Student: What chemical problem does this site pose for a binder?

Tutor: The target, an HTH LytTR-type domain-containing protein from Philodulcilactobacillus myokoensis, offers hydrophobic side chains beside a strand with available backbone groups, with charged residues close by. A binder has to cover the greasy surface while giving the polar groups partners. The structures and binding outcomes we discuss all come from a prediction model, with nothing measured in the lab.

Student: Here is the target sequence: MKEVVNIKVNLFIDGKQSAEHADLYLKQMTDRYHKLIGELQNSDANLWGYHQDQIVPLDLKSVSKFYSSGQNIWVKMNQHDYEVKKRLYQLVKILPENFIQISRSEIVNFDLVDHLELTNTGMIKLIFKNHDFSYVSRRYVPKIKRRLGI

And here is the starting nanobody: QVQLVESGGGLVQAGGSLRLSCTASGRTSSILRMAWFRQAPGKERDRVSAIDVSSGSTWYHDSVKGRFTISRDNAKNTVYLQMNSLKPEDTAVYYCAAQPRSLGRFGFIFVYWGQGTQVTVSS

The two are predicted to dock like this:
């Protein structure tokens, strides 16, 4: 059983602060620290991306898609891929309306889509502003067309 | 359905000018924005300029600001792209595109396409 190391806390109270803030310098992220950060922010709405030893909060305006690959769920944010610890069906319930599931394996942020092309096989190719792309699967095409009014 | 037909392409020397036209037909009342895209050989299709058909608000890619002007004649359901100070780098097939009002909440999403018109700028 590892001994729990207490965080050294330095408290500075100054009425001239423009906003409350906390800077945390940690050797590693733990479940305990994750819970503490959530309590400090008074929010359980944050989504987190995992890459190697880094944990970053997701900025949804910069997220182009969530997708499954292998047994993991991934998010593409600012041209980087991070692992997400939620399943796609959980993400659908909490993401804003601009995130639309386009296949069993993919949810797309339509705010970052630039244009659509209909393929010869009846799929819809979504082209993002950065020229990345995704395909609406054939089973989802009728639903997406109705939802988008196209 | 919306149909788009471009015209005005051609061969021009660097420094010259061309004016492209795109006429929309069909369910034109459903159009929120019209745009010009261009695609050079071996390159991806890029948005060049766009115009909101009701407000007249315009957008330009940085590479064409100050040189290209998009405008619309609402009575004719036609948009124009006035291209001045043309450079060899402007050589591409230019496509007219339209965005329906049903997608307005998402910013720019262009769905309807014309056939394209070739613009070639010689040095």
């Amino acid at each position: 059983m590892k001994e729990v190391v207490n965080i050294k806390v330095n408290l500075f109270i100054d009425g001239k602060q423009s906003a409350e803030h906390a800077d945390l310098y940690l050797k590693q992220m733990t479940d305990r620290y994750h819970k503490l950060i959530g309590e400090l922010q008074n929010s359980d709405a944050n989504l987190w991306g995992y890459h190697q030893d880094q944990i970053v909060p997701l900025d949804l305006k910069s997220v182009s898609k969530f997708y499954s690959s292998g047994q993991n769920i991934w998010v593409k944010m600012n041209q980087h891929d991070y692992e997400v610890k939620k399943r796609l069906y959980q993400l659908v319930k909490i993401l804003p309306e601009n995130f639309i599931q386009i296949s069993r394996s993919e949810i797309v942020n339509f705010d970052l889509v630039d244009h659509l092309e209909l393929t010869n096989t009846g799929m819809i190719k979504l082209i993002f502003k950065n020229h990345d792309f995704s395909y609406v699967s054939r089973r989802y095409v009728p639903k997406i067309k109705r939802r988008l009014g196209i | 359905q919306v149909q788009l037909v471009e015209s005005g392409g051609g061969l021009v020397q660097a420094g010259g000018s061309l004016r492209l036209s795109c006429t929309a037909s069909g369910r034109t009342s459903s159009i929120l924005r019209m745009a010009w895209f261009r695609q050079a050989p071996g390159k991806e299709r890029d948005r060049v300029s766009a115009i909101d058909v009701s407000s007249g608000s315009t957008w330009y890619h940085d590479s064409v600001k100050g040189r290209f002007t998009i405008s619309r004649d609402n009575a004719k359901n036609t948009v124009y792209l006035q291209m001045n100070s043309l450079k060899p780098e402007d050589t591409a097939v230019y496509y007219c595109a339209a965005q329906p009002r049903s997608l307005g909440r998402f910013g720019f999403i262009f769905v309807y396409w014309g056939q394209g018109t070739q613009v070639t700028v010689s040095s």

How do they meet?

Tutor: We number each chain sequentially, without an antibody scheme. The binder's CDR3 loop lies across the hydrophobic patch and pairs with the strand around target Asp114 and Leu116, while framework residues add contacts alongside. Each round is compared with the working design, the best one so far.

Student: What happens in the first round, with binder Ile109 to Asp?

Tutor: Computed binding goes down sharply. Ile109, in CDR3, rests against target Phe110, Val113 and Leu116, and with Asp the model finds no convincing complex. Burying a carboxylate among those side chains would strip away its water and offer little in return.

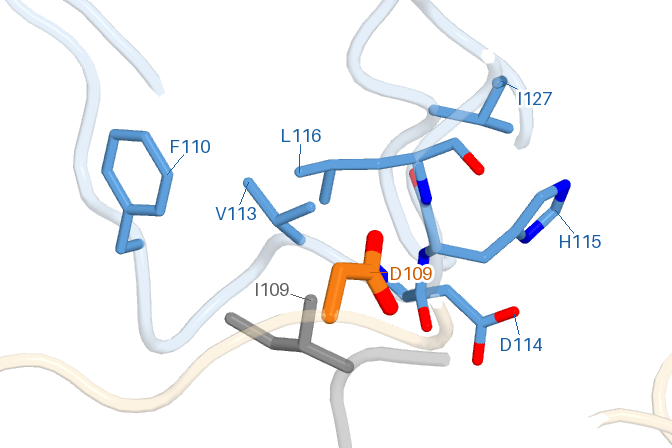
Ile109 to Asp is overlaid on the earlier pose near target Phe110, Val113 and Leu116, with the old side chain gray, the new one orange and target residues blue. Only one of the repeated predictions is pictured each time, with dashes for its possible hydrogen bonds; the text goes by what most predictions agree on, which may be fewer bonds.

Student: What about binder Phe106 to Ile, in the same loop?

Tutor: That is expected to be a much weaker binder. The ring lies against target Asn98, Phe110 and Leu148, whereas the Ile variant has no reliable placement. Ile is hydrophobic too, so the likely loss is the ring's reach and flat face.

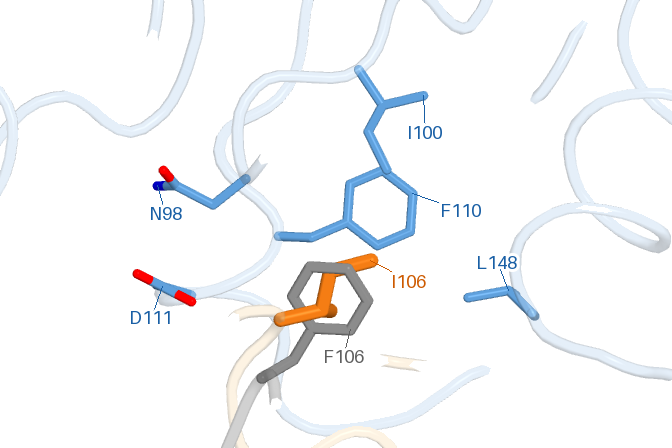
Phe106 to Ile is shown with target Asn98, Phe110 and Leu148.

Student: And binder Gly104 to Ala?

Tutor: It scores above the starting nanobody and becomes the working design. Neither residue keeps a steady hold on the target. Elsewhere, binder Glu44 loses its hydrogen bond to target His131, and binder Arg105 is no longer close to the like charge of target Arg147. Less repulsion could help, as could Ala restricting a flexible CDR3 backbone, but the contacts don't settle the cause.

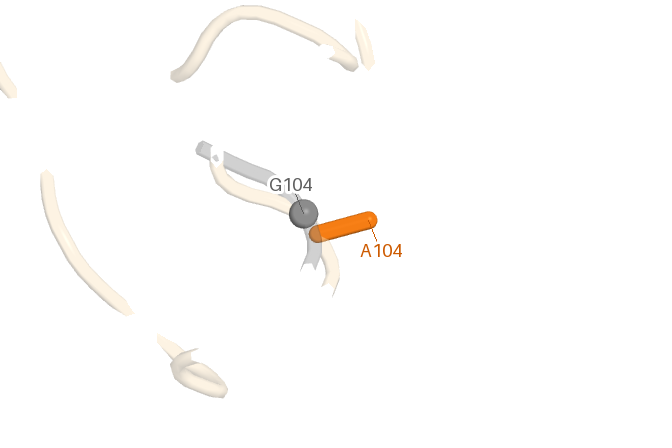
Gly104 to Ala is shown, with no target residue close enough to draw.

Student: With Ala104 in place, what does binder Phe108 to Met do?

Tutor: The variant is more likely to bind, by the model, so Met108 is carried forward too. Both side chains only graze target Val113, Asp114 and Lys129. The changes are in their CDR3 neighbors: binder Phe106 gains packing on target Leu148 and gives up target Asp111, while binder Ile109 loses touch with target Phe110. Perhaps the slender, flexible Met lets the loop settle differently.

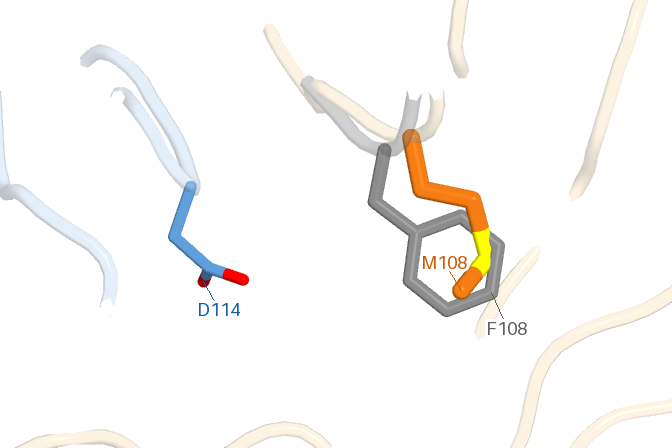
Phe108 to Met is shown beside target Asp114.

Student: How does the binder's own Phe110 to Arg fare?

Tutor: It scores far below the working design. The backbone of this CDR3 residue hydrogen bonds to the backbone of target Asp114 and Leu116, as strands do in a sheet. Arg has the same backbone groups, yet no dependable complex emerges, which suggests the side chain helps hold them in position.

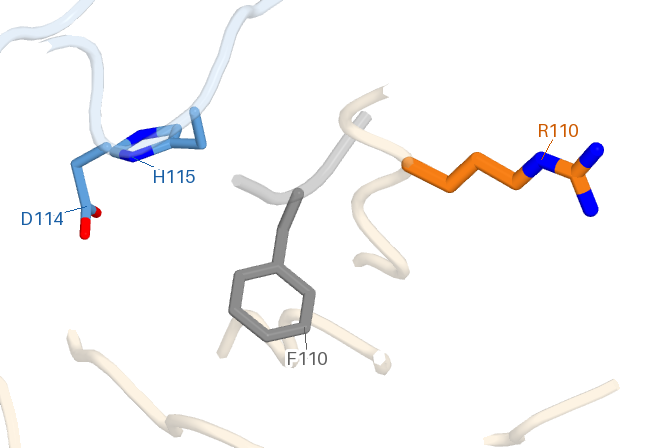
Binder Phe110 to Arg is shown near target Asp114 and His115.

Student: Suppose the swap is binder Phe110 to Gly.

Tutor: Again, computed binding drops steeply. The model can no longer place the binder with confidence, so the strand pairing can't be traced. Gly removes the ring and loosens the backbone, and either could unsettle the loop.

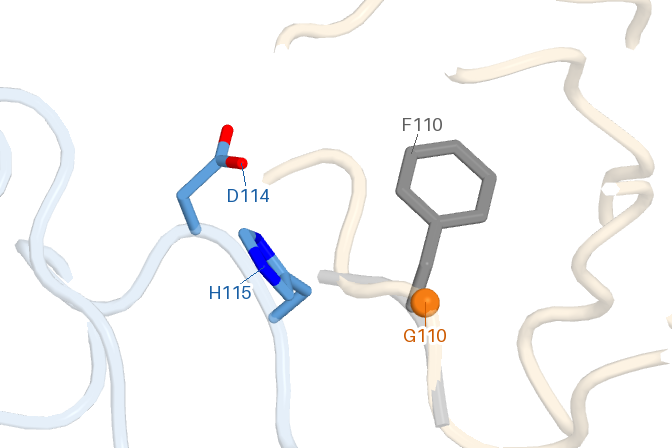
Binder Phe110 to Gly appears with target Asp114 and His115.

Student: What comes of binder Ile109 to Tyr?

Tutor: A much weaker binder is expected. In the working design, Ile109 nestles against target Val113 and Leu116, while Tyr yields no trustworthy arrangement. Its long, rigid ring may not fit a space suited to a compact, branched side chain.

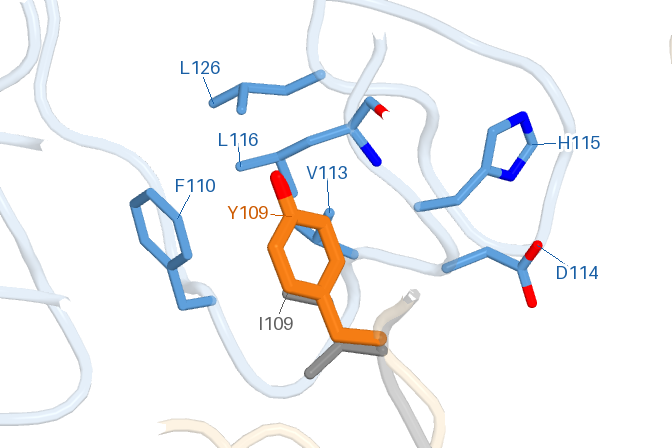
Ile109 to Tyr is laid onto the earlier pose near target Val113 and Leu116.

Student: And binder Ser102 to Trp?

Tutor: By the model, it is far less likely to bind. Ser102, in CDR3, hydrogen bonds to the backbone of target Leu148, near the end of that chain. With Trp the docking becomes uncertain, plausibly because a bulky double ring crowds this close polar approach.

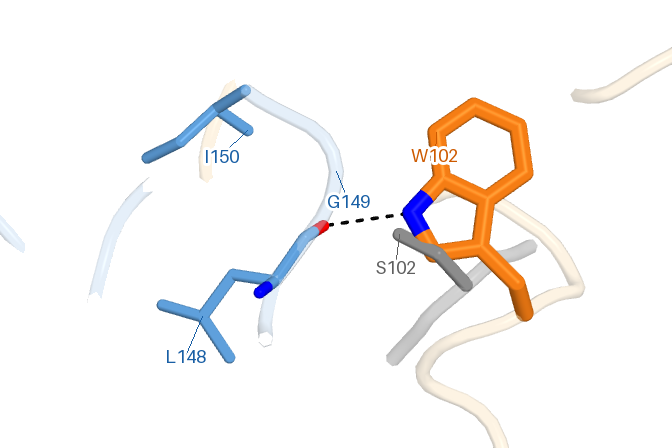
Ser102 to Trp is shown beside target Leu148, Gly149 and Ile150.

Student: What does the model make of binder Phe106 to Tyr?

Tutor: It scores about level with the working design, which keeps Phe. Tyr lies against the same target residues, Asn98, Phe110 and Leu148. Set beside the Ile result, this suggests that the aromatic ring is what matters, with the added hydroxyl tolerated but bringing no clear benefit.

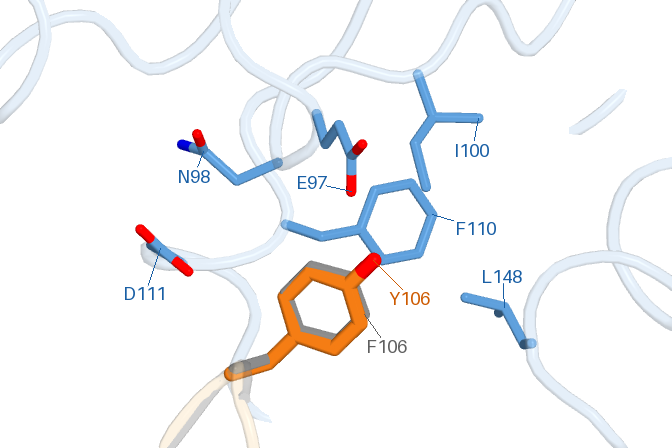
Phe106 to Tyr is shown among target Asn98, Phe110 and Leu148.

Student: How about binder Gln99 to Asn?

Tutor: Computed binding goes down. Neither amide makes a lasting target contact from this spot near the start of CDR3, and binder Ser102 actually gains packing on target Gly149. The contacts don't explain the decline, though the shorter side chain might support the loop less well.

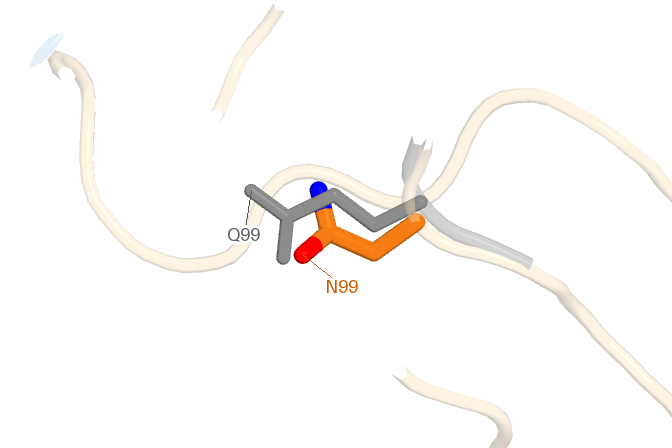
Gln99 to Asn is shown, with no target residue near enough to include.

Student: Where does binder Ile109 to Leu land?

Tutor: Far below the working design in the predictions. Leu still meets target Val113 and Leu116, and even reaches target His115, so touching more is no guarantee of a better fit. The two residues are isomers, but Ile branches right next to the backbone, a shape that favors strands and may suit this patch more exactly.

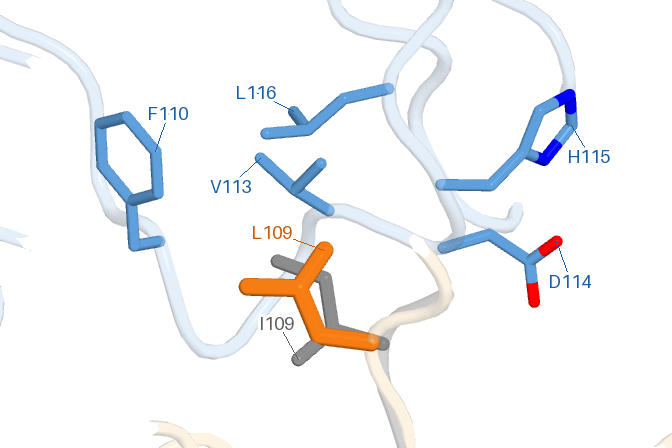
Ile109 to Leu is shown with target Val113, His115 and Leu116.

Student: What if binder Phe106 to Ile comes up again, now alongside Ala104 and Met108?

Tutor: It is still expected to bind much more weakly. The ring's packing on target Asn98, Phe110 and Leu148 gives way to an uncertain complex, as before. The retained swaps don't appear to relieve the need for an aromatic side chain.

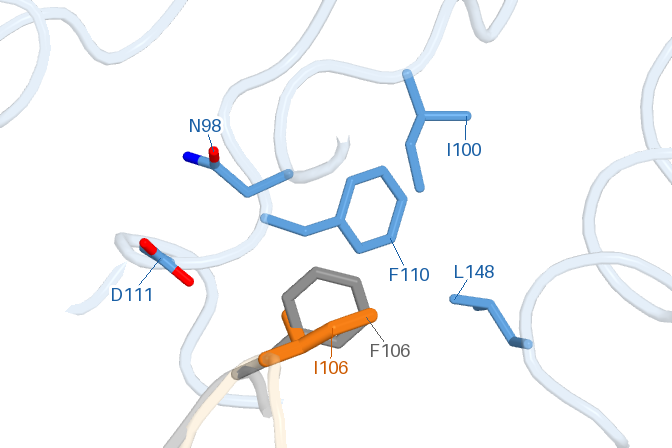
Phe106 to Ile is drawn in the updated design near target Asn98, Phe110 and Leu148.

Student: Over in CDR2, what does binder Ser54 to Asp do?

Tutor: Computed binding is essentially unchanged, and Ser stays. Neither residue engages the target consistently, so the new charge can presumably stay in water. The same side chain fared very differently in the hydrophobic setting of binder position 109.

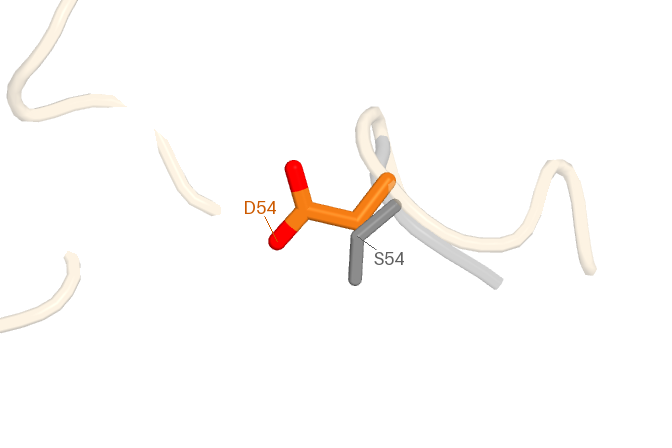
Ser54 to Asp is shown, with no target residue within drawing range.

Student: And binder Ile109 to Ser?

Tutor: That variant is far less likely to bind, the model says. Ile's packing on target Val113 and Leu116 is replaced by no settled arrangement at all. Ser is probably too small and polar to cover them. With Asp, Tyr and Leu also faring badly, the position seems to need both Ile's greasiness and its shape.

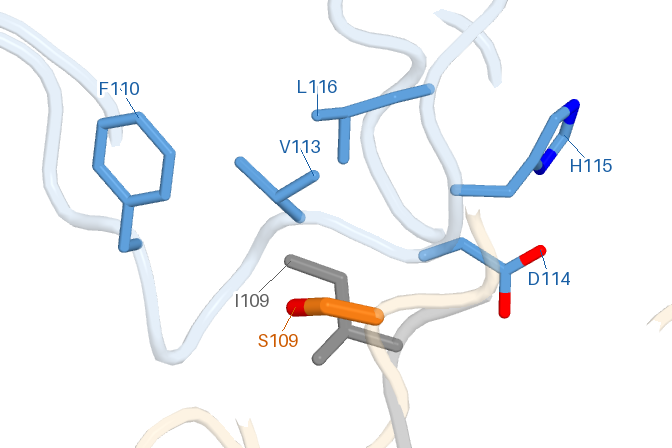
Ile109 to Ser is shown near target Val113 and Leu116.

Student: What is the outcome for binder Phe110 to Leu?

Tutor: Computed binding falls a long way. Where Phe supports backbone pairing with target Asp114 and Leu116, Leu leaves the model unsure how the proteins meet. Hydrophobicity alone seems insufficient. Since Arg, Gly and Leu all lack the ring, it may be what braces the loop, although the target contacts don't show that.

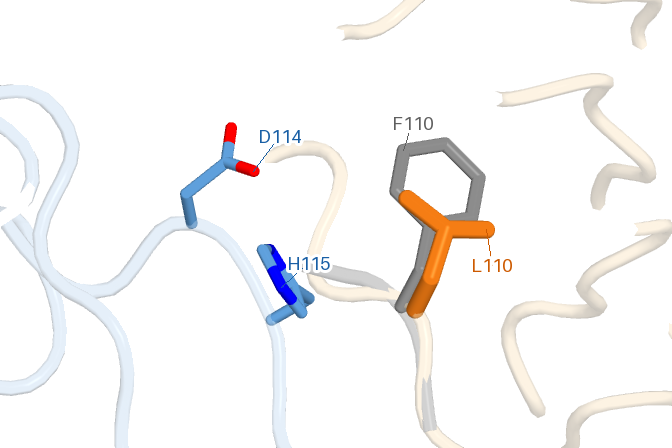
Binder Phe110 to Leu is drawn beside target Asp114 and His115.

Student: How does binder Met108 to Leu compare?

Tutor: It scores well below the working design, a large drop. Leu brushes target Val113, Asp114 and Lys129 just as Met does, so the contacts offer no explanation. Met is unbranched and more pliable than either Phe or Leu, which could matter for the loop's own packing.

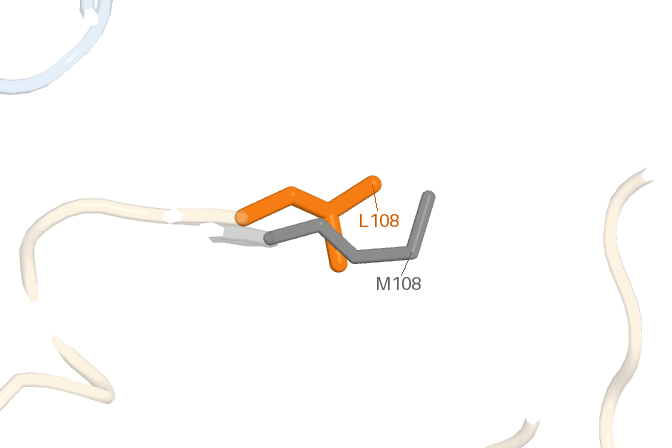
Met108 to Leu is shown, with no target residue close enough to appear.

Student: What about binder Val53 to Leu?

Tutor: It is expected to bind about as well, and Val remains. Neither side chain has a stable target contact from this CDR2 position, so the extra carbon probably has little bearing on the interface.

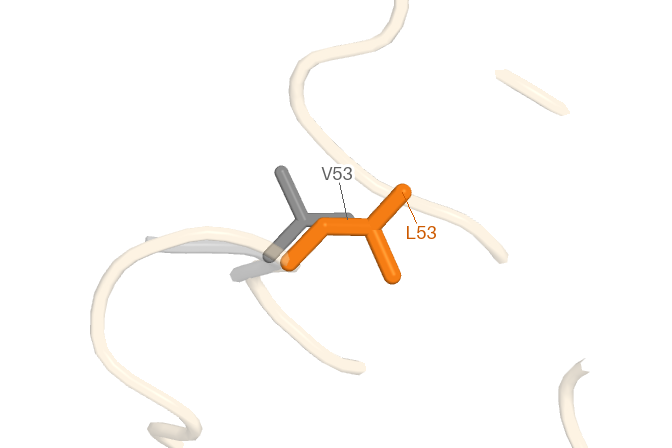
Val53 to Leu is shown without target residues, as none lies close enough.

Student: And binder Ser102 to Arg?

Tutor: The prediction is a weaker binder, though the loss is milder than with Trp. Arg keeps the hydrogen bond to the backbone of target Leu148 and adds packing on target Gly149, while binder Glu44 gains a salt bridge to target Lys125. Those gains don't account for a decline. Both replacements are much larger than Ser, so bulk may be the shared cost, with flexible Arg easier to accommodate.

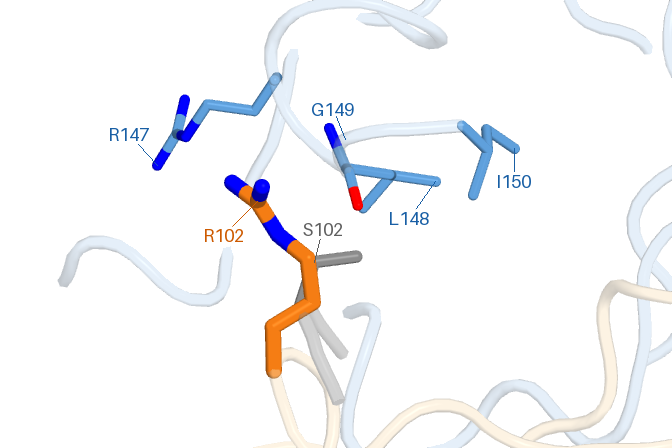
Ser102 to Arg is shown with target Arg147, Leu148, Gly149 and Ile150.

Student: Which design comes out best overall?

Tutor: The one carrying Gly104 to Ala and Phe108 to Met, which has a confidently modelled interface and is expected to be a much stronger binder than the start. It does show binder Glu44 bonded to target His131 and binder Arg105 near target Arg147, so the shifts seen with Ala104 are a doubtful explanation for that gain.

Its sequence is: QVQLVESGGGLVQAGGSLRLSCTASGRTSSILRMAWFRQAPGKERDRVSAIDVSSGSTWYHDSVKGRFTISRDNAKNTVYLQMNSLKPEDTAVYYCAAQPRSLARFGMIFVYWGQGTQVTVSS

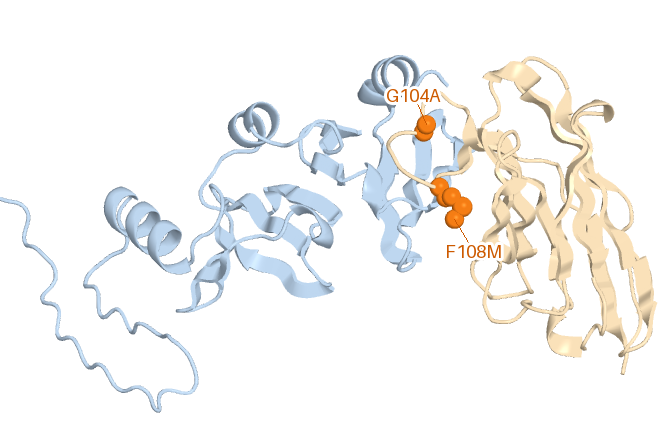
The whole final complex has the target in pale blue and the binder in pale orange, with the side chains that differ from the start as orange spheres.

Student: So what does this target want from a binder?

Tutor: The predictions favor a closely fitted CDR3. That means an aromatic ring, Phe or Tyr, at binder position 106 against target Asn98, Phe110 and Leu148, and Ile at binder 109 against target Val113 and Leu116. They also favor Phe at binder 110, where the backbone pairs with target Asp114 and Leu116, and a small Ser at binder 102 bonding to target Leu148's backbone.

Around that core, binder Arg47 and Arg105 form salt bridges with target Asp114 and Glu97, and binder Phe37 and Trp113 lie against target His115, though no swap tests them. Binder Ala104, Met108 and Gln99 are preferred despite little direct contact, perhaps for shaping the loop, while the CDR2 swaps make little difference.

In the binder, the predictions argue against bulk at 102, losing the ring at 106 or 110, and changing the polarity or shape of 109. Even Leu, seemingly a mild substitute, is strongly disfavored at 108, 109 and 110.